Substitutions in a minibinder against a Phocaeicola peptidyl-arginine deiminase family protein

Target sequence: MQLTWPHAETDWAYMLEEVTACYLRLAYEIAIREPLLIVAPGTESVRKLLEEKLPQRATQNIRYFSCPTNDTWARDHAFLTVVNQEGNELLDFTFNGWGGKFEASLDNAINARLKDTLHGKYVDCLDFILEGGSVETDGKGTLLTTAECLLNPNRNPQFDRAHIEVLLGERLGLHLFPLVGTWLFGR

Starting 65-residue binder: RRRDRSLRALSAENFKILQKIIEDEMKDIFKKNGDLTPDERRRAVEMFKKLAHDVGGNPDAARAI

Modelled complex:
């Protein structure tokens, strides 16, 4: 799992101490259960904090990657991971800050910088804007998303509904089950 | 060979644990800082909603706005 750590230039700046304490607890609970990747512009202070506060059984599962970041929306800009018989595919979709509401150029570049440090095949999907937070999945081959978000002119005005359905079905390896205002993808 | 693909998701158990941590931290901040203005409380609630969204094991498609 990935966390993009809060810092003074993120939207968390006004509550940085409080949110950092919350992220410390989240890092503990994630890292004792699964591998954790922490992304931040400067990782040395984060590593020192975590090594000071957390037991080795947690910190042994934590990896750090230093690169510039705009904010902490890891779920929205991080890879969508497709698991298949041949291994993991790491799909890098464009994150534009929900149609340019927020500066996202640094966050959008994280995945390409990470690609050689992760297990799996990097798949360039930057021709399509998709926030990971707009996707619901059961991890068992079913995915839900909304037509309202994906058809918004501030996302992919170059693609119509039919193109988006084909593109997502092919890239995610799922069949589309069209619903009113909702797309359901499944096996 | 076929393309058997599925998105990886955080487990439902992990999601519940992380959501509970976020709720408990929010409650503790409000207890510790009982003098928060209405604007400060609203900003704090928004902060914890963003954090809950970021750690979601079951994605909420309505939260992207």
């Amino acid at each position: 799992m990935q966390l993009t750590w809060p810092h003074a230039e993120t939207d968390w700046a006004y509550m940085l101490e409080e949110v950092t304490a919350c992220y410390l607890r989240l890092a503990y609970e994630i890292a004792i259960r699964e591998p954790l990747l922490i992304v931040a512009p400067g990782t040395e202070s984060v590593r020192k904090l975590l090594e000071e506060k957390l037991p080795q059984r947690a910190t042994q599962n934590i990896r750090y990657f230093s690169c510039p970041t705009n904010d902490t929306w890891a779920r929205d800009h991080a890879f969508l991971t497709v698991v298949n018989q041949e291994g993991n595919e790491l799909l890098d979709f464009t994150f534009n800050g929900w149609g340019g509401k927020f500066e996202a150029s640094l966050d959008n570049a994280i995945n390409a910088r990470l690609k050689d440090t992760l297990h799996g095949k990097y798949v360039d999907c930057l021709d399509f804007i998709l926030e990971g937070g707009s996707v619901e999945t059961d991890g068992k081959g079913t995915l839900l998303t909304t037509a309202e978000c994906l058809l918004n002119p501030n996302r992919n005005p170059q693609f119509d509904r039919a193109h988006i359905e084909v593109l997502l079905g092919e890239r995610l390896g799922l069949h589309l089950f069209p619903l009113v205002g909702t797309w359901l993808f499944g096996r | 060979r076929r393309r058997d693909r599925s998105l990886r998701a955080l487990s439902a158990e992990n999601f519940k644990i992380l959501q509970k941590i976020i709720e408990d931290e929010m409650k503790d901040i409000f207890k510790k800082n009982g003098d928060l203005t209405p604007d400060e409380r609203r900003r704090a609630v928004e902060m914890f909603k963003k954090l809950a969204h970021d750690v979601g094991g079951n994605p909420d498609a309505a939260r992207a706005i």

The binder's N-terminal loop runs along target T81 to V83. Its first helix lies against the target helix bearing C22, R25 and L26, and its second reaches from target W12 and M15 to W73, R75 and D76. All structures and binding outcomes here come from prediction rather than experiment. Each step alters the template, the best binder so far, and is compared with it.

Step 1 makes L7→M, A9→L and M47→I. Binder L7 touches target L80 and T137, A9 touches T137, and M47 rests on W12, M15 and V19. Predicted affinity decreases. No reliable binding mode emerges, so side-chain shape may matter even among nonpolar residues, though no single cause can be assigned.

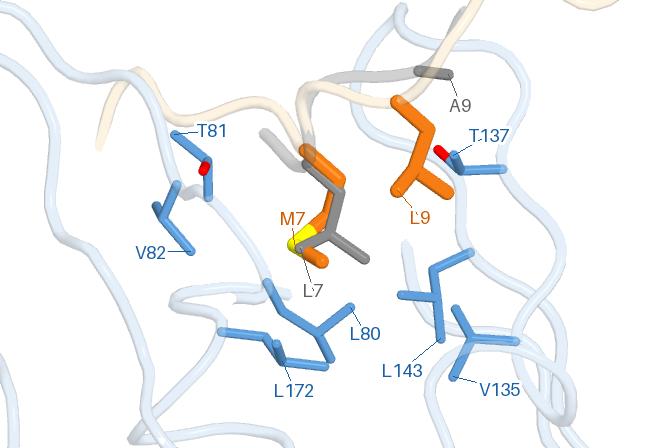
L7→M and A9→L near target L80 and T137, with old side chains gray, new ones orange and target residues blue. Only one of the repeated predictions is pictured each time, with dashes for its possible hydrogen bonds; the text follows the consensus of the predictions, so the two can differ.

Step 2 combines A9→V, I29→V and P59→A, at positions contacting target T137, E18 and E136, respectively. The set is predicted to be neutral, and the template stays. Binder V9 adds target G139, V29 keeps E18, and A59 has no stable partner. These modest size changes appear tolerated.

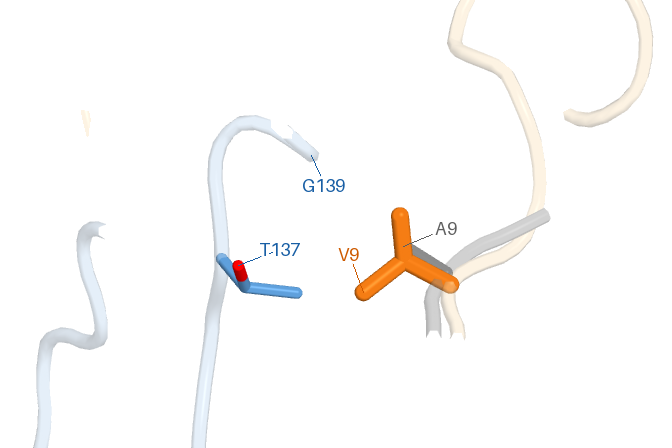
A9→V beside target T137 and G139.

In step 3, R3→K and D24→P replace residues without stable target contacts, while E25→G replaces one that touches target C22 and forms a salt bridge with R25. The variant underperforms in silico and cannot be placed with confidence. Glycine cannot form that bridge, and both it and proline may destabilize the first helix.

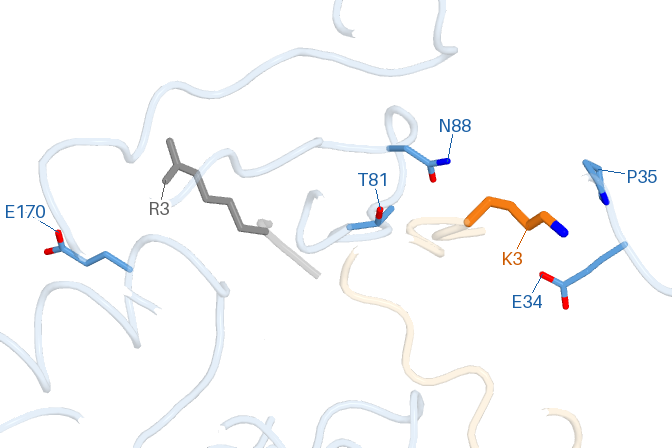
R3→K, overlaid on the earlier pose, with target E34, P35 and T81.

Step 4 introduces I21→D, F48→Q and G56→W. Binder I21 lies against target R25, L26 and E29, whereas F48 only grazes W12 and C22, and G56 grazes R75. The combination is expected to reduce affinity, and its placement is uncertain. A carboxylate beside target L26 and E29 may be unfavorable, as may losing a phenylalanine that could support the binder's fold.

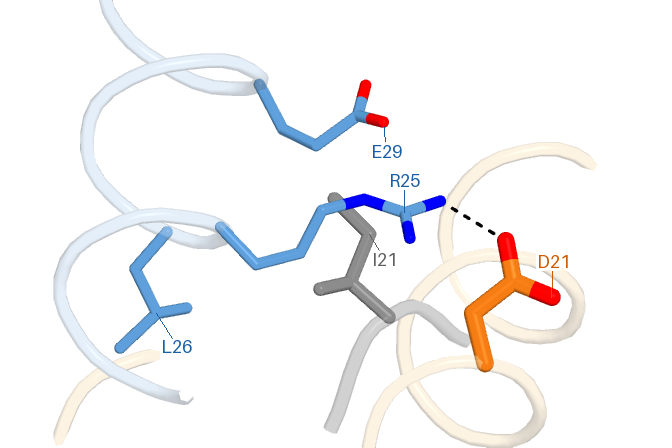
I21→D among target R25, L26 and E29.

Step 5 comprises L7→R, D24→H and V55→G. Binder L7 meets target L80 and T137, V55 meets M1, and D24 has no regular partner. Predicted affinity is lower, with no dependable complex. Removing two nonpolar contacts together is a plausible cause.

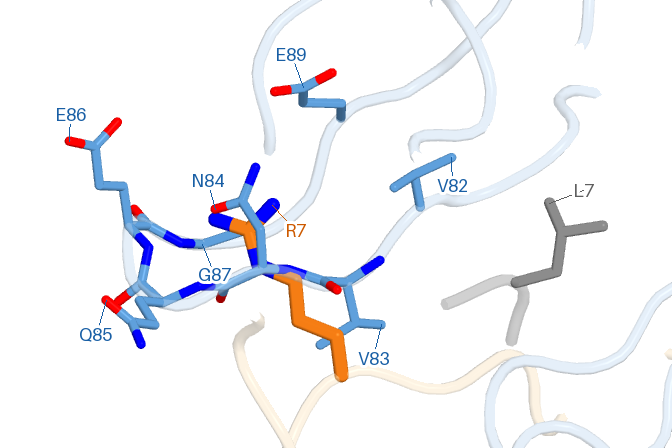
L7→R, overlaid on the earlier pose, near target V82, V83 and E89.

Step 6 applies A9→N beside target T137, I21→Y against R25, L26 and E29, and M47→V against W12, M15 and V19. These substitutions are predicted to be deleterious, and the binder finds no convincing position. Tyrosine may crowd the target helix, while valine may be too short to replace methionine.

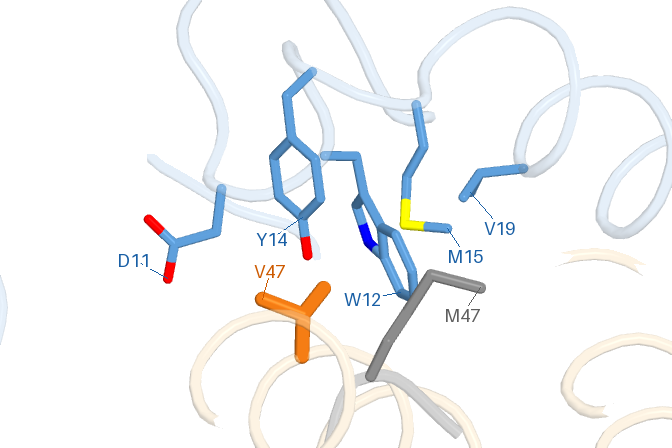
M47→V near target W12, M15 and V19.

Step 7 brings L7→Y, L51→A and P59→W. Binder L7 contacts target L80 and T137, P59 contacts E136, and L51 sits among W12, C22, Y23 and L26. Predicted affinity decreases, and the binding mode is unresolved. Alanine would leave that hydrophobic patch underfilled, although either new aromatic ring could also interfere.

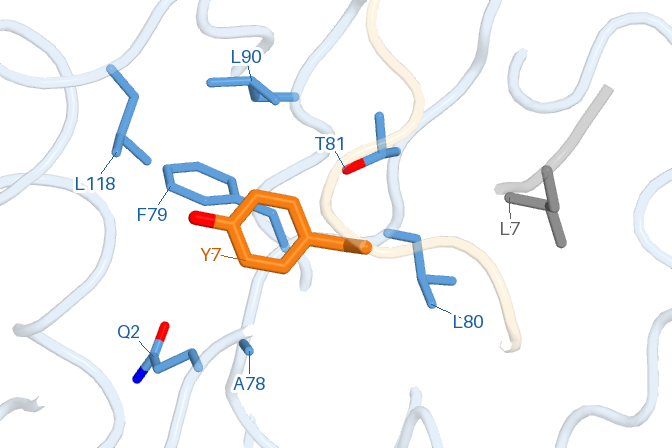
L7→Y, overlaid on the earlier pose, near target L80, T81 and L90.

Step 8 makes L10→M, L51→E and G56→Q. Binder L10 lacks a stable contact, L51 occupies the patch around target W12 and L26, and G56 brushes R75. This variant underperforms in silico, without a credible placement. Burying glutamate would be costly, so this result and step 7 both suggest, without isolating it, a need for hydrophobic bulk at position 51.

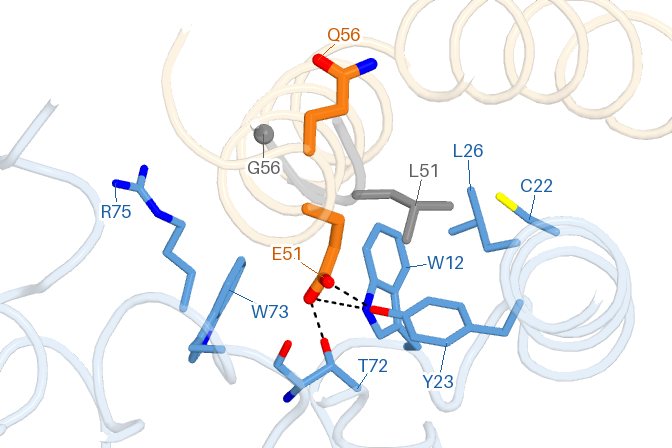
L51→E and G56→Q with target W12, Y23, L26 and R75.

Step 9 combines S6→R, I21→T and G57→R. Binder S6 shares a backbone hydrogen bond with target V83, I21 touches R25, L26 and E29, and G57 has no stable contact. The set is expected to enhance affinity and becomes the template. Binder R6 keeps the backbone bond and adds contact with target V83, G139 and K140. Binder T21 retains target R25 and L26, and binder R57 touches target R75 despite their shared charge. The added surface may explain the gain, but individual contributions are unknown.

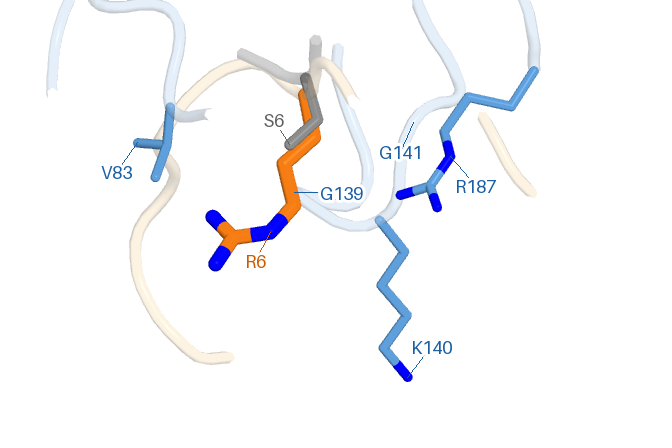
S6→R near target V83, G139 and K140.

Step 10 makes D54→N alone. Binder D54 touches target W73 and A74, hydrogen-bonds to the backbone of A74 and R75, and lies near the similarly charged D76. Predicted affinity increases, and the substitution is carried forward. Binder N54 stays against target W73 and bonds to the T72 backbone, while binder K50 gains a salt bridge with target D71. The neutral amide probably relieves repulsion while preserving the capacity for hydrogen bonding.

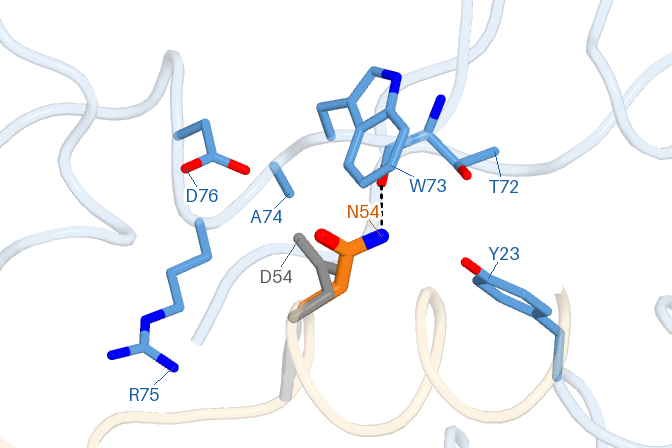
D54→N beside target T72, W73 and D76.

Step 11 introduces A9→P, I17→T and H53→R. Binder A9 skims target T137 and G139, and I17 contacts E29 and R33. Binder H53 fits among target W73, R75, D76 and G133, hydrogen-bonding to D76 and, through its backbone, to R75. Predicted affinity is much lower, and no trustworthy complex results. Arginine may be too long for this niche, though proline could also distort the N-terminal loop.

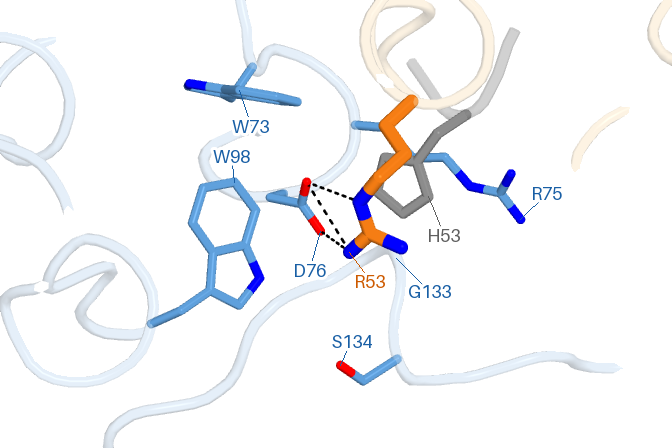
H53→R among target W73, R75, D76 and G133.

Step 12 comprises L10→I, R43→Q and K50→R. Binder L10 now touches target M1, R43 touches Y14, and K50 forms salt bridges with D11 and D71 while lying against W12 and W73. Predicted affinity is essentially unchanged, so the template stands. Binder R50 reproduces the lysine's contacts, Q43 keeps target Y14 and adds a backbone hydrogen bond to it, and I10 loses target M1. Either long cationic side chain seems to suit position 50.

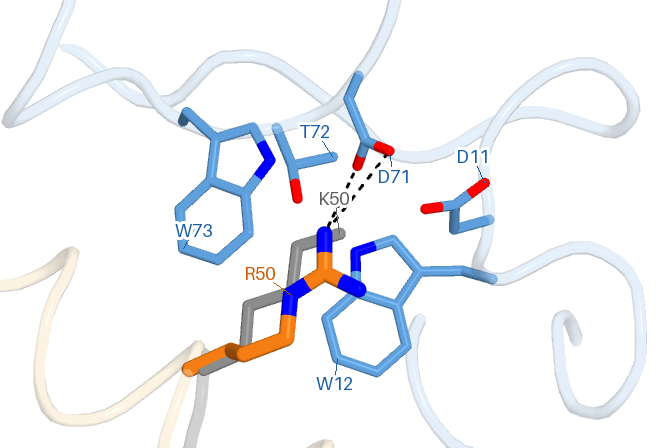
K50→R with target D11, W12, D71 and W73.

Step 13 makes only M47→Q, where methionine rests on target W12 and M15. The substitution is predicted to be deleterious. Binder Q47 keeps those contacts and gains hydrogen bonds to target D11 and Y14, while binder N58 loses its backbone bond to target E136. The new bonds may not repay the cost of stripping water from an amide. Together with the isoleucine and valine variants, this suggests a preference for a flexible nonpolar chain.

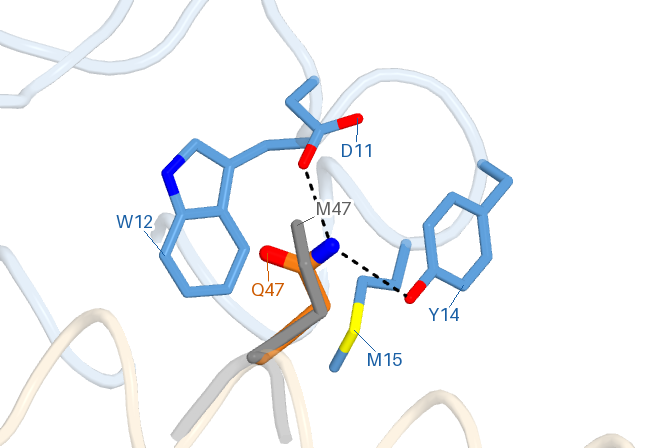
M47→Q beside target D11, W12, Y14 and M15.

Step 14 applies R3→Y, D4→N and D24→P. Binder D4 touches and hydrogen-bonds to target Q85, while R3 and D24 only brush R187 and R25, respectively. These changes are expected to reduce affinity sharply, and the binder's position becomes uncertain. Such peripheral contacts hardly explain the drop. Proline, also present in step 3, may disrupt the first helix.

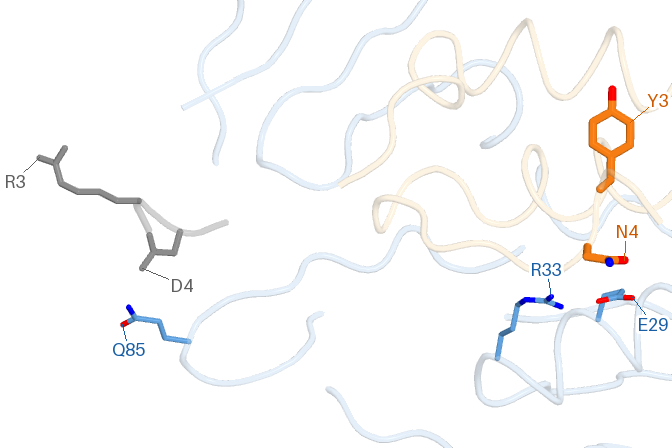
D4→N and R3→Y, overlaid on the earlier pose, with target E29, R33 and Q85.

Step 15 combines T21→V, A44→T and P59→N. Binder T21 contacts target R25 and L26, A44 grazes M15, and P59 grazes T137 and D138. The variant outperforms the template in silico and replaces it. Binder V21 keeps the same partners, T44 hydrogen-bonds to target Y14 and rests on M15, and N59 reaches target M1 and R75. These additions may outweigh the loss of the salt bridge between binder K50 and target D11, but no substitution can be credited alone.

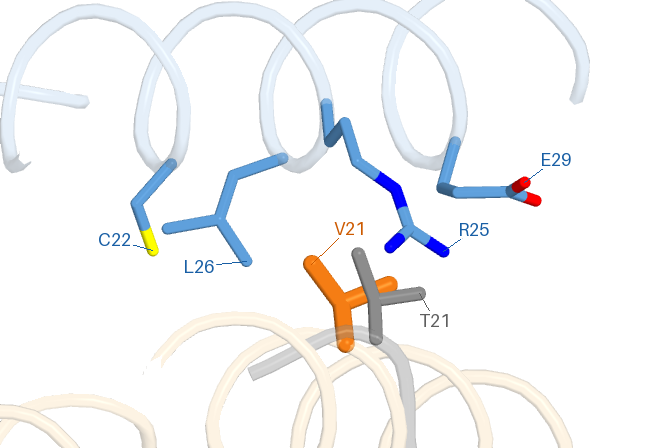
T21→V against target R25 and L26.

Step 16 makes R5→Y, R6→L and A61→P. Binder R5 touches target V82 and G173, forms a salt bridge with E89, and bonds to the R171 and L172 backbone. Binder R6 pairs with the target V83 backbone and touches G139, while A61 skims M1, Q2 and T81. Predicted affinity decreases. The pose shifts: binder Y5 takes over the bond to target V83, binder R3 takes over target E89, and binder R8 loses target T81. Binder L6 and P61 make only glancing contacts. The loop appears to slip out of register, perhaps because another arginine must supply the salt bridge.

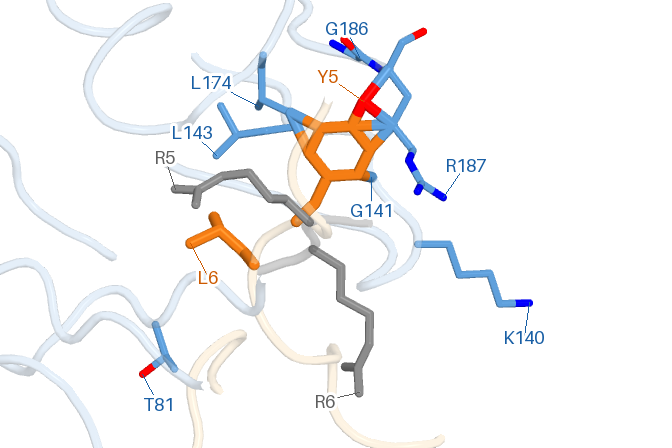
R5→Y and R6→L with target T81, K140, L143 and L174.

Step 17 introduces R5→Y, N59→Y and I65→L. Binder R5 holds target E89 and the R171 and L172 backbone, and N59 touches M1 and R75. Binder I65 lies on target T117, L118 and H119, with a backbone bond to T117. Predicted affinity is lower. Binder Y5 touches target V82, N84, L172 and G173 but lacks the arginine's polar bonds, and neither Y59 nor L65 keeps a stable contact. Any of these losses could contribute.

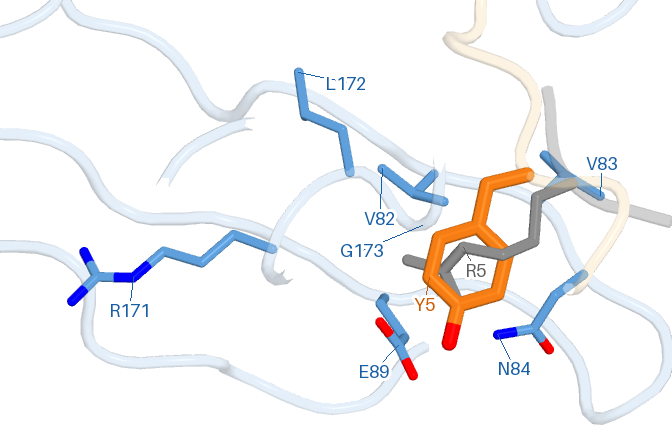
R5→Y near target V82, E89 and G173.

The best design is that of step 15, carrying S6→R, I21→V, A44→T, D54→N, G57→R and P59→N. Its modelled interface is confident, and its predicted affinity is much higher than that of the starting binder.

Final sequence: RRRDRRLRALSAENFKILQKVIEDEMKDIFKKNGDLTPDERRRTVEMFKKLAHNVGRNNDAARAI

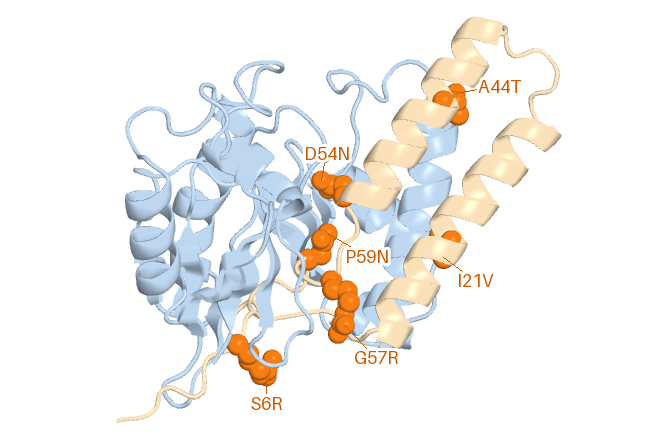
The final complex, with the target pale blue, the binder pale orange and side chains differing from the start as orange spheres.

The predictions favor an N-terminal loop whose backbone at positions 6 and 8 pairs with target V83 and T81, with arginine at 5 facing target E89 and leucine at 7 against target L80. Along the target helix they favor nonpolar binder L18 and I22, a compact uncharged residue at 21, and binder E25 opposite target R25. Around target W12 they favor methionine at 47 and leucine at 51, with lysine or arginine at 50 beside target W73. Near target R75 and D76 they favor histidine at 53 and a neutral amide at 54. Binder R6, T44, R57 and N59 add contacts at the margins.

Only the preferences for asparagine over aspartate at 54 and methionine over glutamine at 47 rest on single substitutions. The combined changes argue more tentatively against proline in the first helix, charge or aromatic bulk at 21, a small or acidic residue at 51, and replacing binder R5 or L7.